User: The target is an FCD domain-containing protein from Clostridium.

Target sequence: MNLYEMTKNEVLEMEYNKLNKQMQEIWNQQLKNPNGWTKTKFERVIAEHKVAIMDAIWTGKIIDDKVLNDYSDIQERFKKEIGENKNIKYKF

Starting antibody Fv, numbered sequentially along each chain: VH: EVKLEESGGGLVQPGGSLKLSCAASGFTYKFGAMSWVRQTPDKRLELVAATDEYGDKTYYPDSVKGRFTISRDRAKNTLYLQMSSLKSEDTAMYYCTRDYRYLPYSLYYWGQGTLVTVSA VL: DIVMTQSQKFMSTSVGDRVTVTCKASQNVDDYLAWYQQKPGQSPKGLIYSASNRASGVPDRFIGSGSGTDFTLTISNVQSGDLAEYFCQQDFYYPLTFGAGTKLELK

Here is the predicted structure of the unmutated complex.
């Protein structure tokens, strides 16, 4: 499954499952108020996910609304391209 | 072909100013994070400025904060580094870098570099 | 700032040998670790990203491994074209930081 087909929560769960048990425990303890390593890890995972979504939009893919709804900034910045991708698919 | 080409380096006196440019071409992915990395004469590498894929968020290490400004002209596909209050320790080869679309914020693509020499 | 330590400044080797360059991060950087090759008079060139993934066009004899704080770059079947300096770099925390380099010299 491509990253641009996954919701934010699905991507975070995938990354959590890659962690060793010690780091999973730290992740769980810090879910509501992340700091240090955990905060940085969340930010990196989210940044990588957003880039995958933007790349997909730029290359003509249609992104499920469940995925787009995680990132209102992407929706705002790429509103034209998102609409154009949907229109090309349905025009024929 | 992907290409990053730096320009604007030269000899400048302490306290002076210089503006570096980096022309980007050949990228099929329009939105990539870009940065400036310098290599001092002892071969040490240091990130001196970075910006996100939009040019909205910037980062500077303490060694240059307040003296260097990164900016990006997305219409021209050009990255800039405005340097002011230059010191001899700023003498270095300055490289423009850009991430890879599947490795966000990586230092994947590098230019050839432009030399900045700060000397009295 | 995360300190990246490459304990060996110089390494001497012969064509055909196997050499291992080490890199230690002062804090856990997960797998956000890159290796660069720099030949005399050239800009750095990416070899390995995400600790173990070879960049496009990099031969299979370059093998990156490790995670967390301890990383290695192994070069098997060293060739004369591998004469270069090798830098590790973490891209987990800002500022992105580099090791001081390890220069590979052929006898």
């Amino acid at each position: 499954m491509n990253l641009y087909e996954m919701t934010k929560n699905e991507v975070l769960e995938m990354e959590y499952n890659k962690l060793n048990k010690q780091m999973q425990e730290i992740w769980n303890q810090q879910l509501k108020n992340p700091n240090g390593w955990t905060k940085t890890k969340f930010e990196r995972v989210i940044a990588e996910h957003k880039v995958a979504i933007m790349d997909a939009i730029w290359t003509g893919k249609i992104i499920d609304d469940k995925v787009l709804n995680d990132y209102s900034d992407i929706q705002e910045r790429f509103k034209k391209e998102i609409g154009e991708n949907k229109n090309i698919k349905y025009k024929f | 072909e992907v290409k990053l080409e730096e320009s604007g380096g030269g000899l400048v006196q302490p306290g002076g100013s210089l503006k570096l440019s980096c022309a980007a071409s050949g990228f099929t992915y329009k939105f990539g994070a870009m940065s400036w990395v310098r290599q001092t004469p002892d071969k040490r590498l240091e990130l001196v400025a970075a910006t996100d894929e939009y040019g909205d968020k910037t980062y500077y290490p303490d060694s240059v904060k307040g003296r260097f400004t990164i900016s990006r002209d997305r219409a021209k596909n050009t990255l800039y580094l405005q340097m002011s209050s230059l010191k001899s320790e700023d003498t270095a080869m300055y490289y423009c870098t850009r991430d890879y679309r599947y490795l966000p914020y990586s230092l994947y693509y590098w230019g050839q570099g432009t030399l900045v020499t700060v000397s009295a | 700032d995360i300190v990246m330590t490459q304990s060996q400044k110089f390494m001497s080797t012969s064509v055909g040998d196997r050499v291992t360059v080490t890199c230690k991060a002062s804090q856990n950087v997960d797998d956000y670790l890159a290796w660069y090759q720099q030949k005399p008079g050239q800009s750095p060139k990416g070899l390995i990203y995400s600790a173990s993934n070879r960049a496009s066009g990099v031969p299979d004899r370059f093998i990156g491994s490790g995670s967390g704080t301890d990383f290695t770059l192994t070069i098997s079947n060293v060739q004369s074209g591998d004469l270069a300096e090798y830098f590790c770099q973490q891209d987990f925390y800002y500022p992105l930081t580099f090791g001081a380099g390890t220069k590979l010299e052929l006898k």

Advisor: Every structure and outcome here is a model's prediction, untested by experiment.

User: What does heavy Y29->Q + light F92->I do?

Advisor: Heavy Y29 only grazes target D55, while light F92 lies against target W37, T40, K41 and R44. Computed binding drops sharply, and no reliable pose emerges. Losing the broad aromatic contact is a plausible cause, but the mutations cannot be judged separately here.

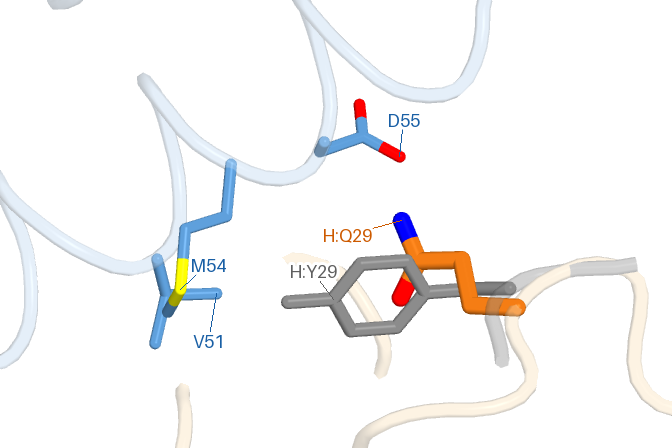
Heavy Y29->Q overlaid on the incumbent's pose near target V51, M54 and D55, with the old side chain gray, the new one orange and target residues blue. Here and below, any dashes link polar atoms that lie close in one sampled model; the text goes by what most predictions agree on, which may be fewer bonds.

User: How about heavy F31->Q + light N28->V?

Advisor: Heavy F31 rests on target W58 and F78, and light N28 both packs against and hydrogen-bonds to target W37. Computed binding goes far down, leaving the placement uncertain. Glutamine probably suits an aromatic patch poorly, and valine's side chain cannot hydrogen-bond.

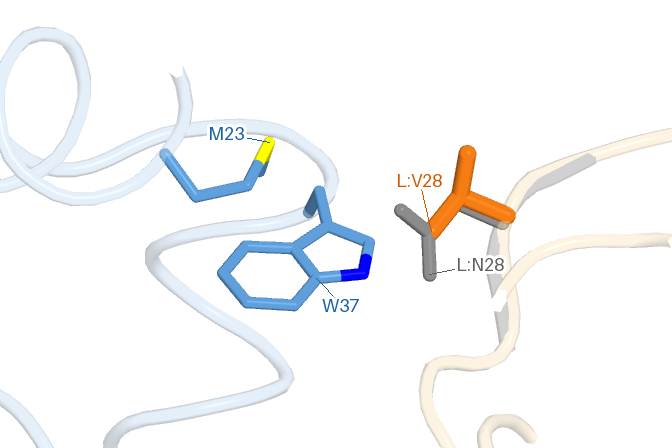
Light N28->V overlaid on the incumbent's pose, beside target M23 and W37.

User: And heavy R101->W + light D30->R?

Advisor: Both form salt bridges, heavy R101 with target D55 and light D30 with target K41. The pair sends computed binding steeply down, with no dependable pose. Neither bridge can survive, and the new arginine would face a like charge, which may add to the cost.

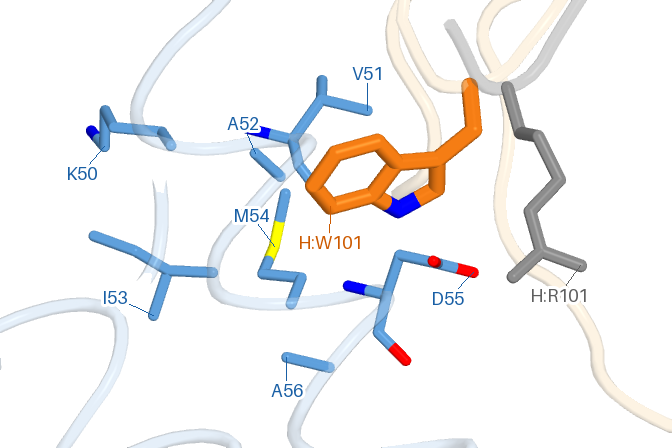
Heavy R101->W overlaid on the incumbent's pose, near target V51, M54 and D55.

User: What happens with heavy K30->M + light Y32->N?

Advisor: Heavy K30 leans on target W58. Light Y32 packs against target R44 and E48 and hydrogen-bonds to the latter. Computed binding goes down, and the model cannot place the antibody confidently, so the cause stays unclear.

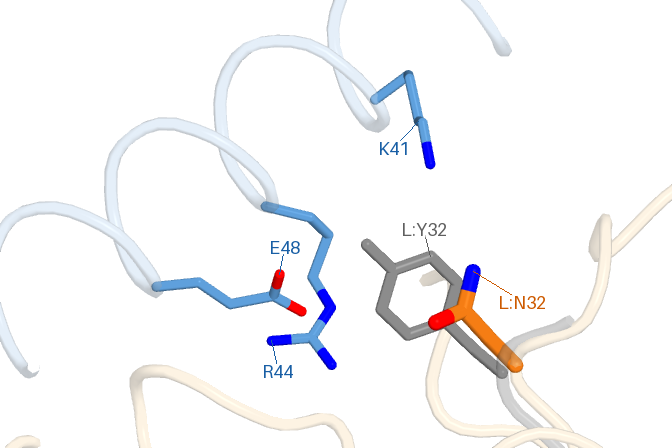
Light Y32->N overlaid on the incumbent's pose, near target K41, R44 and E48.

User: What about heavy E53->D?

Advisor: Heavy E53 packs against target M54. With the mutation, computed binding goes up, and this variant becomes the incumbent. The aspartate hardly reaches M54. A shorter side chain may keep its charge clear of that nonpolar residue, though the contacts do not establish this.

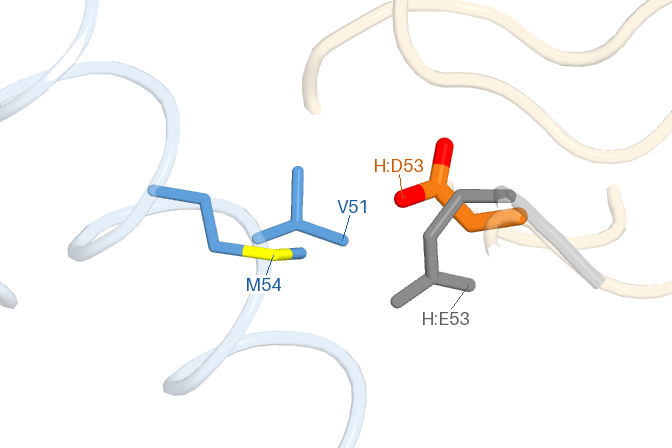
Heavy E53->D beside target V51 and M54.

User: With heavy D53 in place, what does light Y32->F do?

Advisor: Light Y32 sits against target R44 and hydrogen-bonds to target E48. There is a large fall in computed binding, and no trustworthy pose. Phenylalanine keeps the bulk without the hydroxyl, so the trouble may be a large, wholly nonpolar ring left among charged residues.

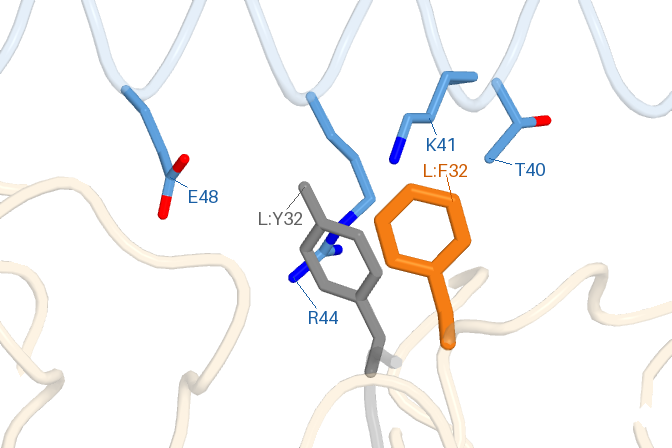
Light Y32->F among target T40, K41, R44 and E48.

User: How does heavy R101->K + light Y32->Q fare?

Advisor: Heavy R101 has its salt bridge to target D55, and light Y32 its contacts with target R44 and E48. Computed binding goes down heavily, and the pose is unresolved. Lysine keeps the charge but lacks arginine's reach and hydrogen-bonding geometry. That may matter, though the light mutation could equally be responsible.

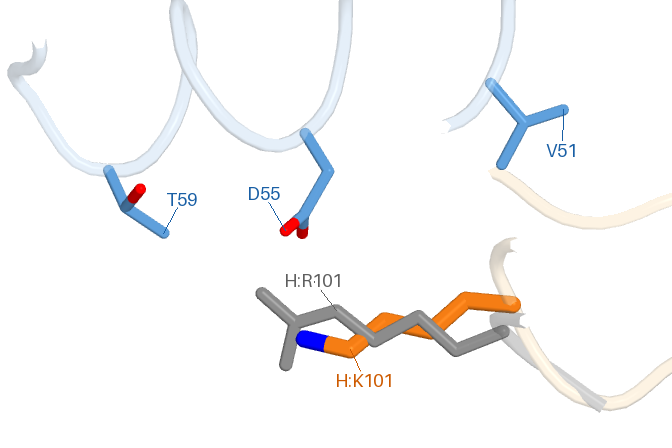
Heavy R101->K overlaid on the incumbent's pose, near target V51, D55 and T59.

User: And heavy Y54->P + light F92->I?

Advisor: Heavy Y54 lies on target M54 and R77. Light F92 covers target W37, T40, K41 and R44, with a backbone hydrogen bond to R44. Computed binding declines, and no convincing pose is found. Two rings are lost and proline constrains the backbone, any of which could hurt.

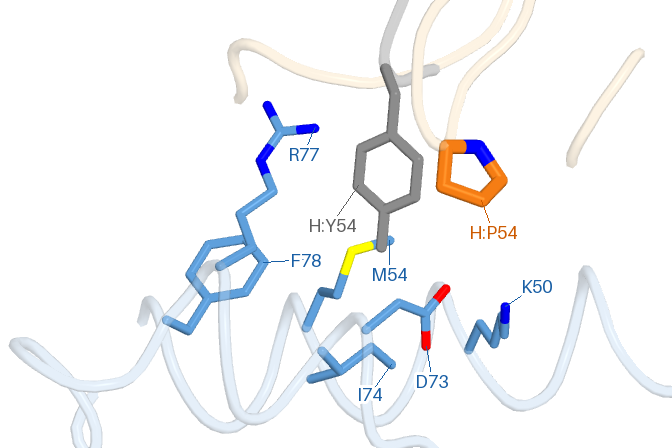
Heavy Y54->P overlaid on the incumbent's pose, near target M54, R77 and F78.

User: What does light F92->L do alone?

Advisor: It replaces the ring that spans target W37, T40, K41 and R44. Computed binding plunges, with no settled pose. Leucine is hydrophobic too, so this site probably needs a broad, flat aromatic face against the tryptophan and the long lysine and arginine side chains. That also fits both isoleucine variants.

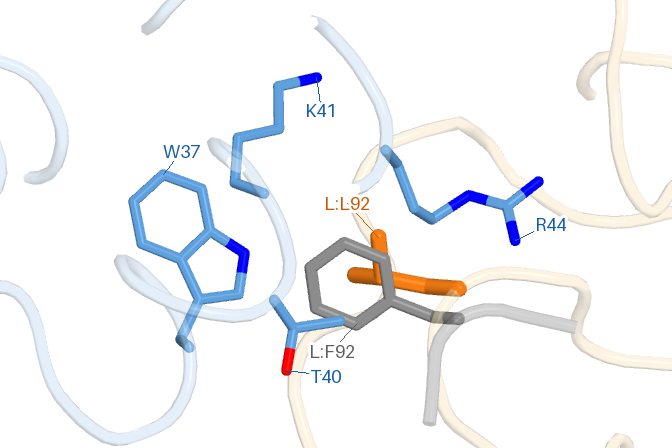
Light F92->L beside target W37, T40, K41 and R44.

User: How about heavy G55->I + heavy D99->S?

Advisor: Neither original residue touches the target consistently. Computed binding goes up by a wide margin, and the new incumbent carries both mutations along with heavy D53. The replacements make no lasting target contact either, although light D30 now packs against target K41. Changes in loop shape or charge may be responsible, but the contacts explain little, and neither mutation can take the credit alone.

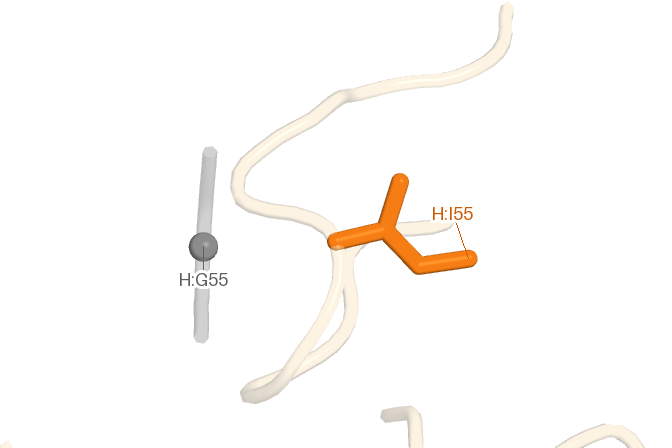
Heavy G55->I with the earlier binder overlaid on the new pose, and no target residue near enough to draw.

User: On that background, what about light D30->E + light Y32->F?

Advisor: Light D30 touches target W37 and K41 and forms a salt bridge with K41, while light Y32 still meets target R44 and E48. Computed binding ends up far lower, without a reliable pose. Light Y32->F is costly by itself in the earlier background, so this says little about glutamate.

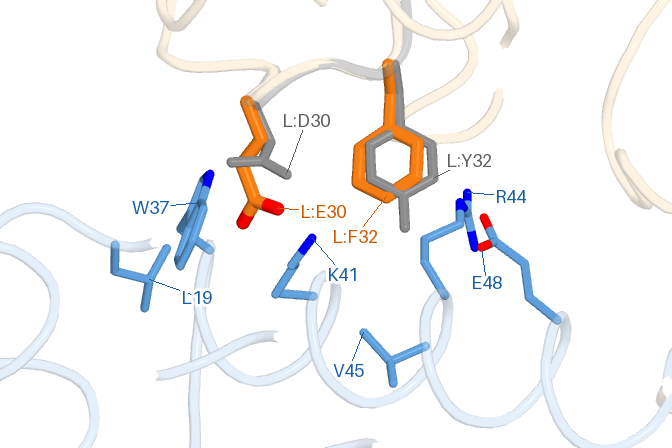
Light D30->E + light Y32->F overlaid on the incumbent's pose, near target W37, K41, R44 and E48.

User: What follows from heavy P104->N + light N53->S?

Advisor: Heavy P104 nestles against target A47, E48 and V51, whereas light N53 has no regular contact. Computed binding goes down. The asparagine hydrogen-bonds to target R44 and E48, and heavy Y102 gains packing on V51. However, heavy Y105 loses its contacts with R44 and A47, heavy D53 loses a backbone hydrogen bond to target R77, and light D30 comes close to the like-charged target E15. The new bonds seem not to repay the disturbed fit, though the light mutation, still out of contact, may contribute.

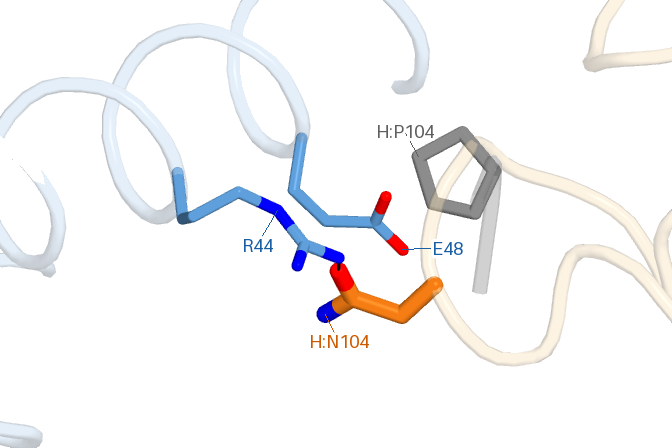
Heavy P104->N near target R44 and E48, with the incumbent overlaid on the new pose.

User: And heavy F31->L?

Advisor: In the incumbent, heavy F31 contacts target M54, D55, W58 and F78. Leucine brings computed binding down. It keeps only the M54 contact, while light Y93 picks up packing on target W37. The smaller side chain apparently cannot span this largely hydrophobic patch as the ring does.

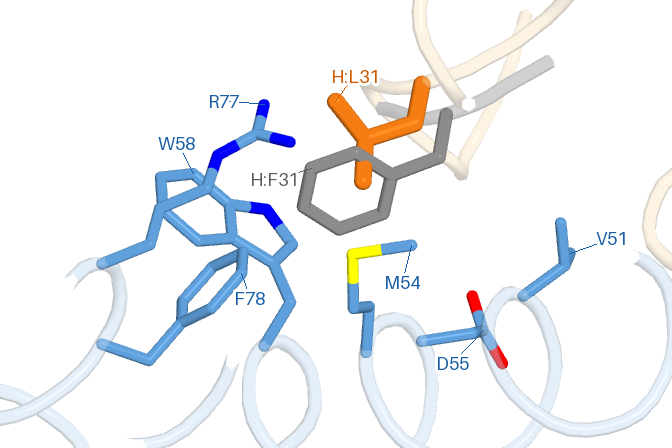
Heavy F31->L beside target M54, D55, W58 and F78.

User: What does light N28->K do?

Advisor: Light N28 packs on target W37 and hydrogen-bonds to it, with both side-chain and backbone bonding involved. Computed binding falls a long way, and the pose becomes uncertain. A long, charged lysine probably cannot reproduce the close fit of the small amide.

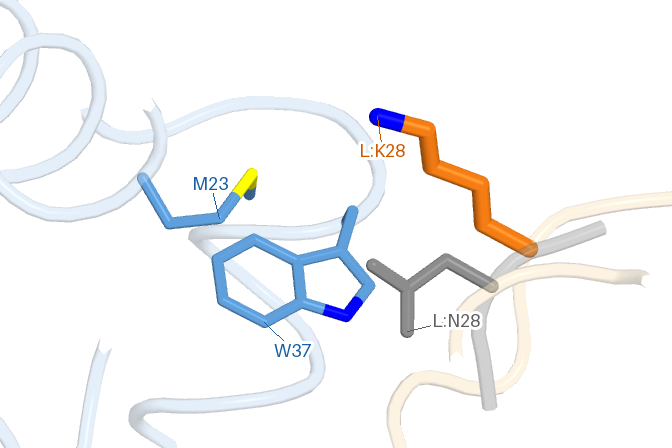
Light N28->K beside target M23 and W37.

User: How about heavy F31->V + light N28->G?

Advisor: Heavy F31 fills the patch around target M54, W58 and F78, and light N28 holds target W37. Here computed binding goes down markedly. Valine reaches only M54 and W58, and glycine scarcely brushes W37. Both losses probably count, in unknown proportion.

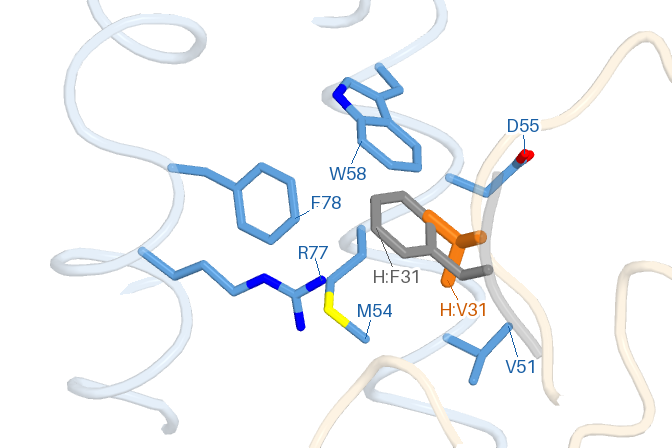
Heavy F31->V beside target M54, W58 and F78.

User: And light Y32->A?

Advisor: This removes the ring against target R44 and the hydrogen bond to target E48. Computed binding stays about level, and the incumbent remains. Alanine barely meets R44, but light D91 gains a salt bridge to it. Light F92 loses its backbone hydrogen bond to R44, and heavy R101 its packing on target D55. The E48 bond is therefore dispensable in this model. Perhaps alanine leaves room for a compensating arrangement around R44 that phenylalanine does not, although the backgrounds of those single mutations differ.

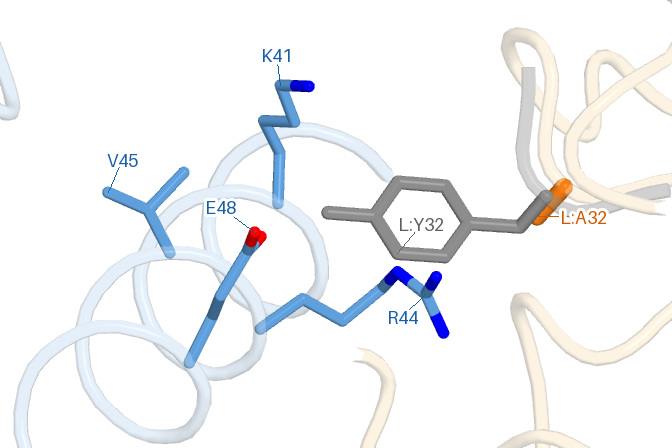
Light Y32->A near target K41, R44, V45 and E48.

User: What happens with heavy K30->W + light Y93->F?

Advisor: Heavy K30 packs against target W58, and light Y93 against target T40. Computed binding goes down. The tryptophan makes only glancing contact with W58, while the phenylalanine keeps T40 and adds target W37. A bulky ring may fit beside W58 less well than flexible lysine, but the lost tyrosine hydroxyl could matter too.

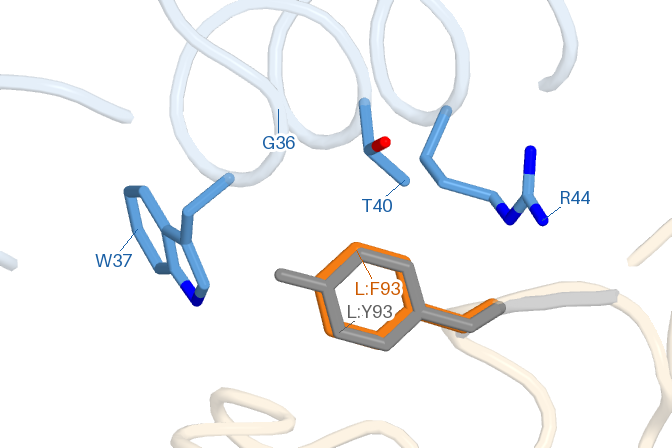
Light Y93->F near target G36, W37, T40 and R44.

User: How does light D30->F + light Y32->I fare?

Advisor: Light D30 contacts target W37 and pairs with target K41, and light Y32 contacts target R44 and E48. The loss in computed binding is large, and no firm pose results. Two hydrophobic side chains likely suit this charged surface poorly, and the K41 salt bridge is no longer possible.

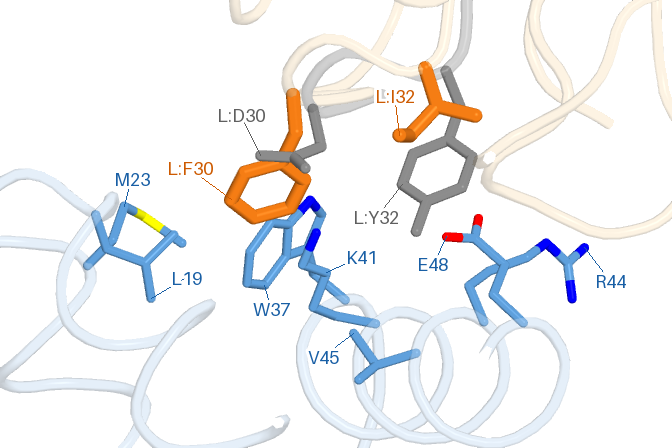
Light D30->F + light Y32->I overlaid on the incumbent's pose, near target W37, K41, R44 and E48.

User: Which design comes out best?

Advisor: The incumbent with heavy E53->D + heavy G55->I + heavy D99->S. Its computed binding is far above the starting design's, and its predicted interface is moderately confident.

Final sequences: VH: EVKLEESGGGLVQPGGSLKLSCAASGFTYKFGAMSWVRQTPDKRLELVAATDDYIDKTYYPDSVKGRFTISRDRAKNTLYLQMSSLKSEDTAMYYCTRSYRYLPYSLYYWGQGTLVTVSA VL: DIVMTQSQKFMSTSVGDRVTVTCKASQNVDDYLAWYQQKPGQSPKGLIYSASNRASGVPDRFIGSGSGTDFTLTISNVQSGDLAEYFCQQDFYYPLTFGAGTKLELK

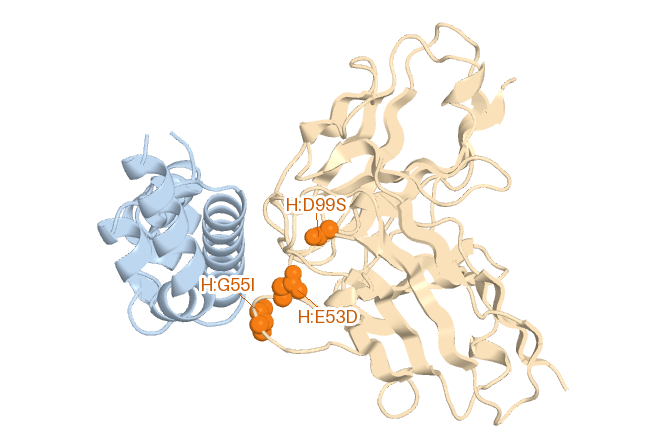
The final complex, with the target pale blue, the binder pale orange and the side chains that differ from the start as orange spheres.

User: What does this target want from a binder?

Advisor: The predictions favor an aromatic ring on each of two patches: heavy F31 on target M54, W58 and F78, and light F92 on target W37, T40, K41 and R44. Even leucine lowers computed binding at either position. Target W37 also appears to prefer the small amide of light N28.

They favor keeping opposite charges paired, heavy R101 with target D55 and light D30 with target K41, and keeping the packing of heavy K30, Y54 and P104. Those positions change only in paired mutations, so their individual weight is uncertain. Light position 32, beside target R44 and E48, accepts tyrosine or alanine but not phenylalanine.

The predicted gains come from the shorter acid at heavy 53 and from heavy I55 and S99 together, all with little or no side-chain contact with the target. The models argue for exploring such neighboring positions, and against shrinking the two phenylalanines, breaking the salt bridges or trading snug packing for extra hydrogen bonds.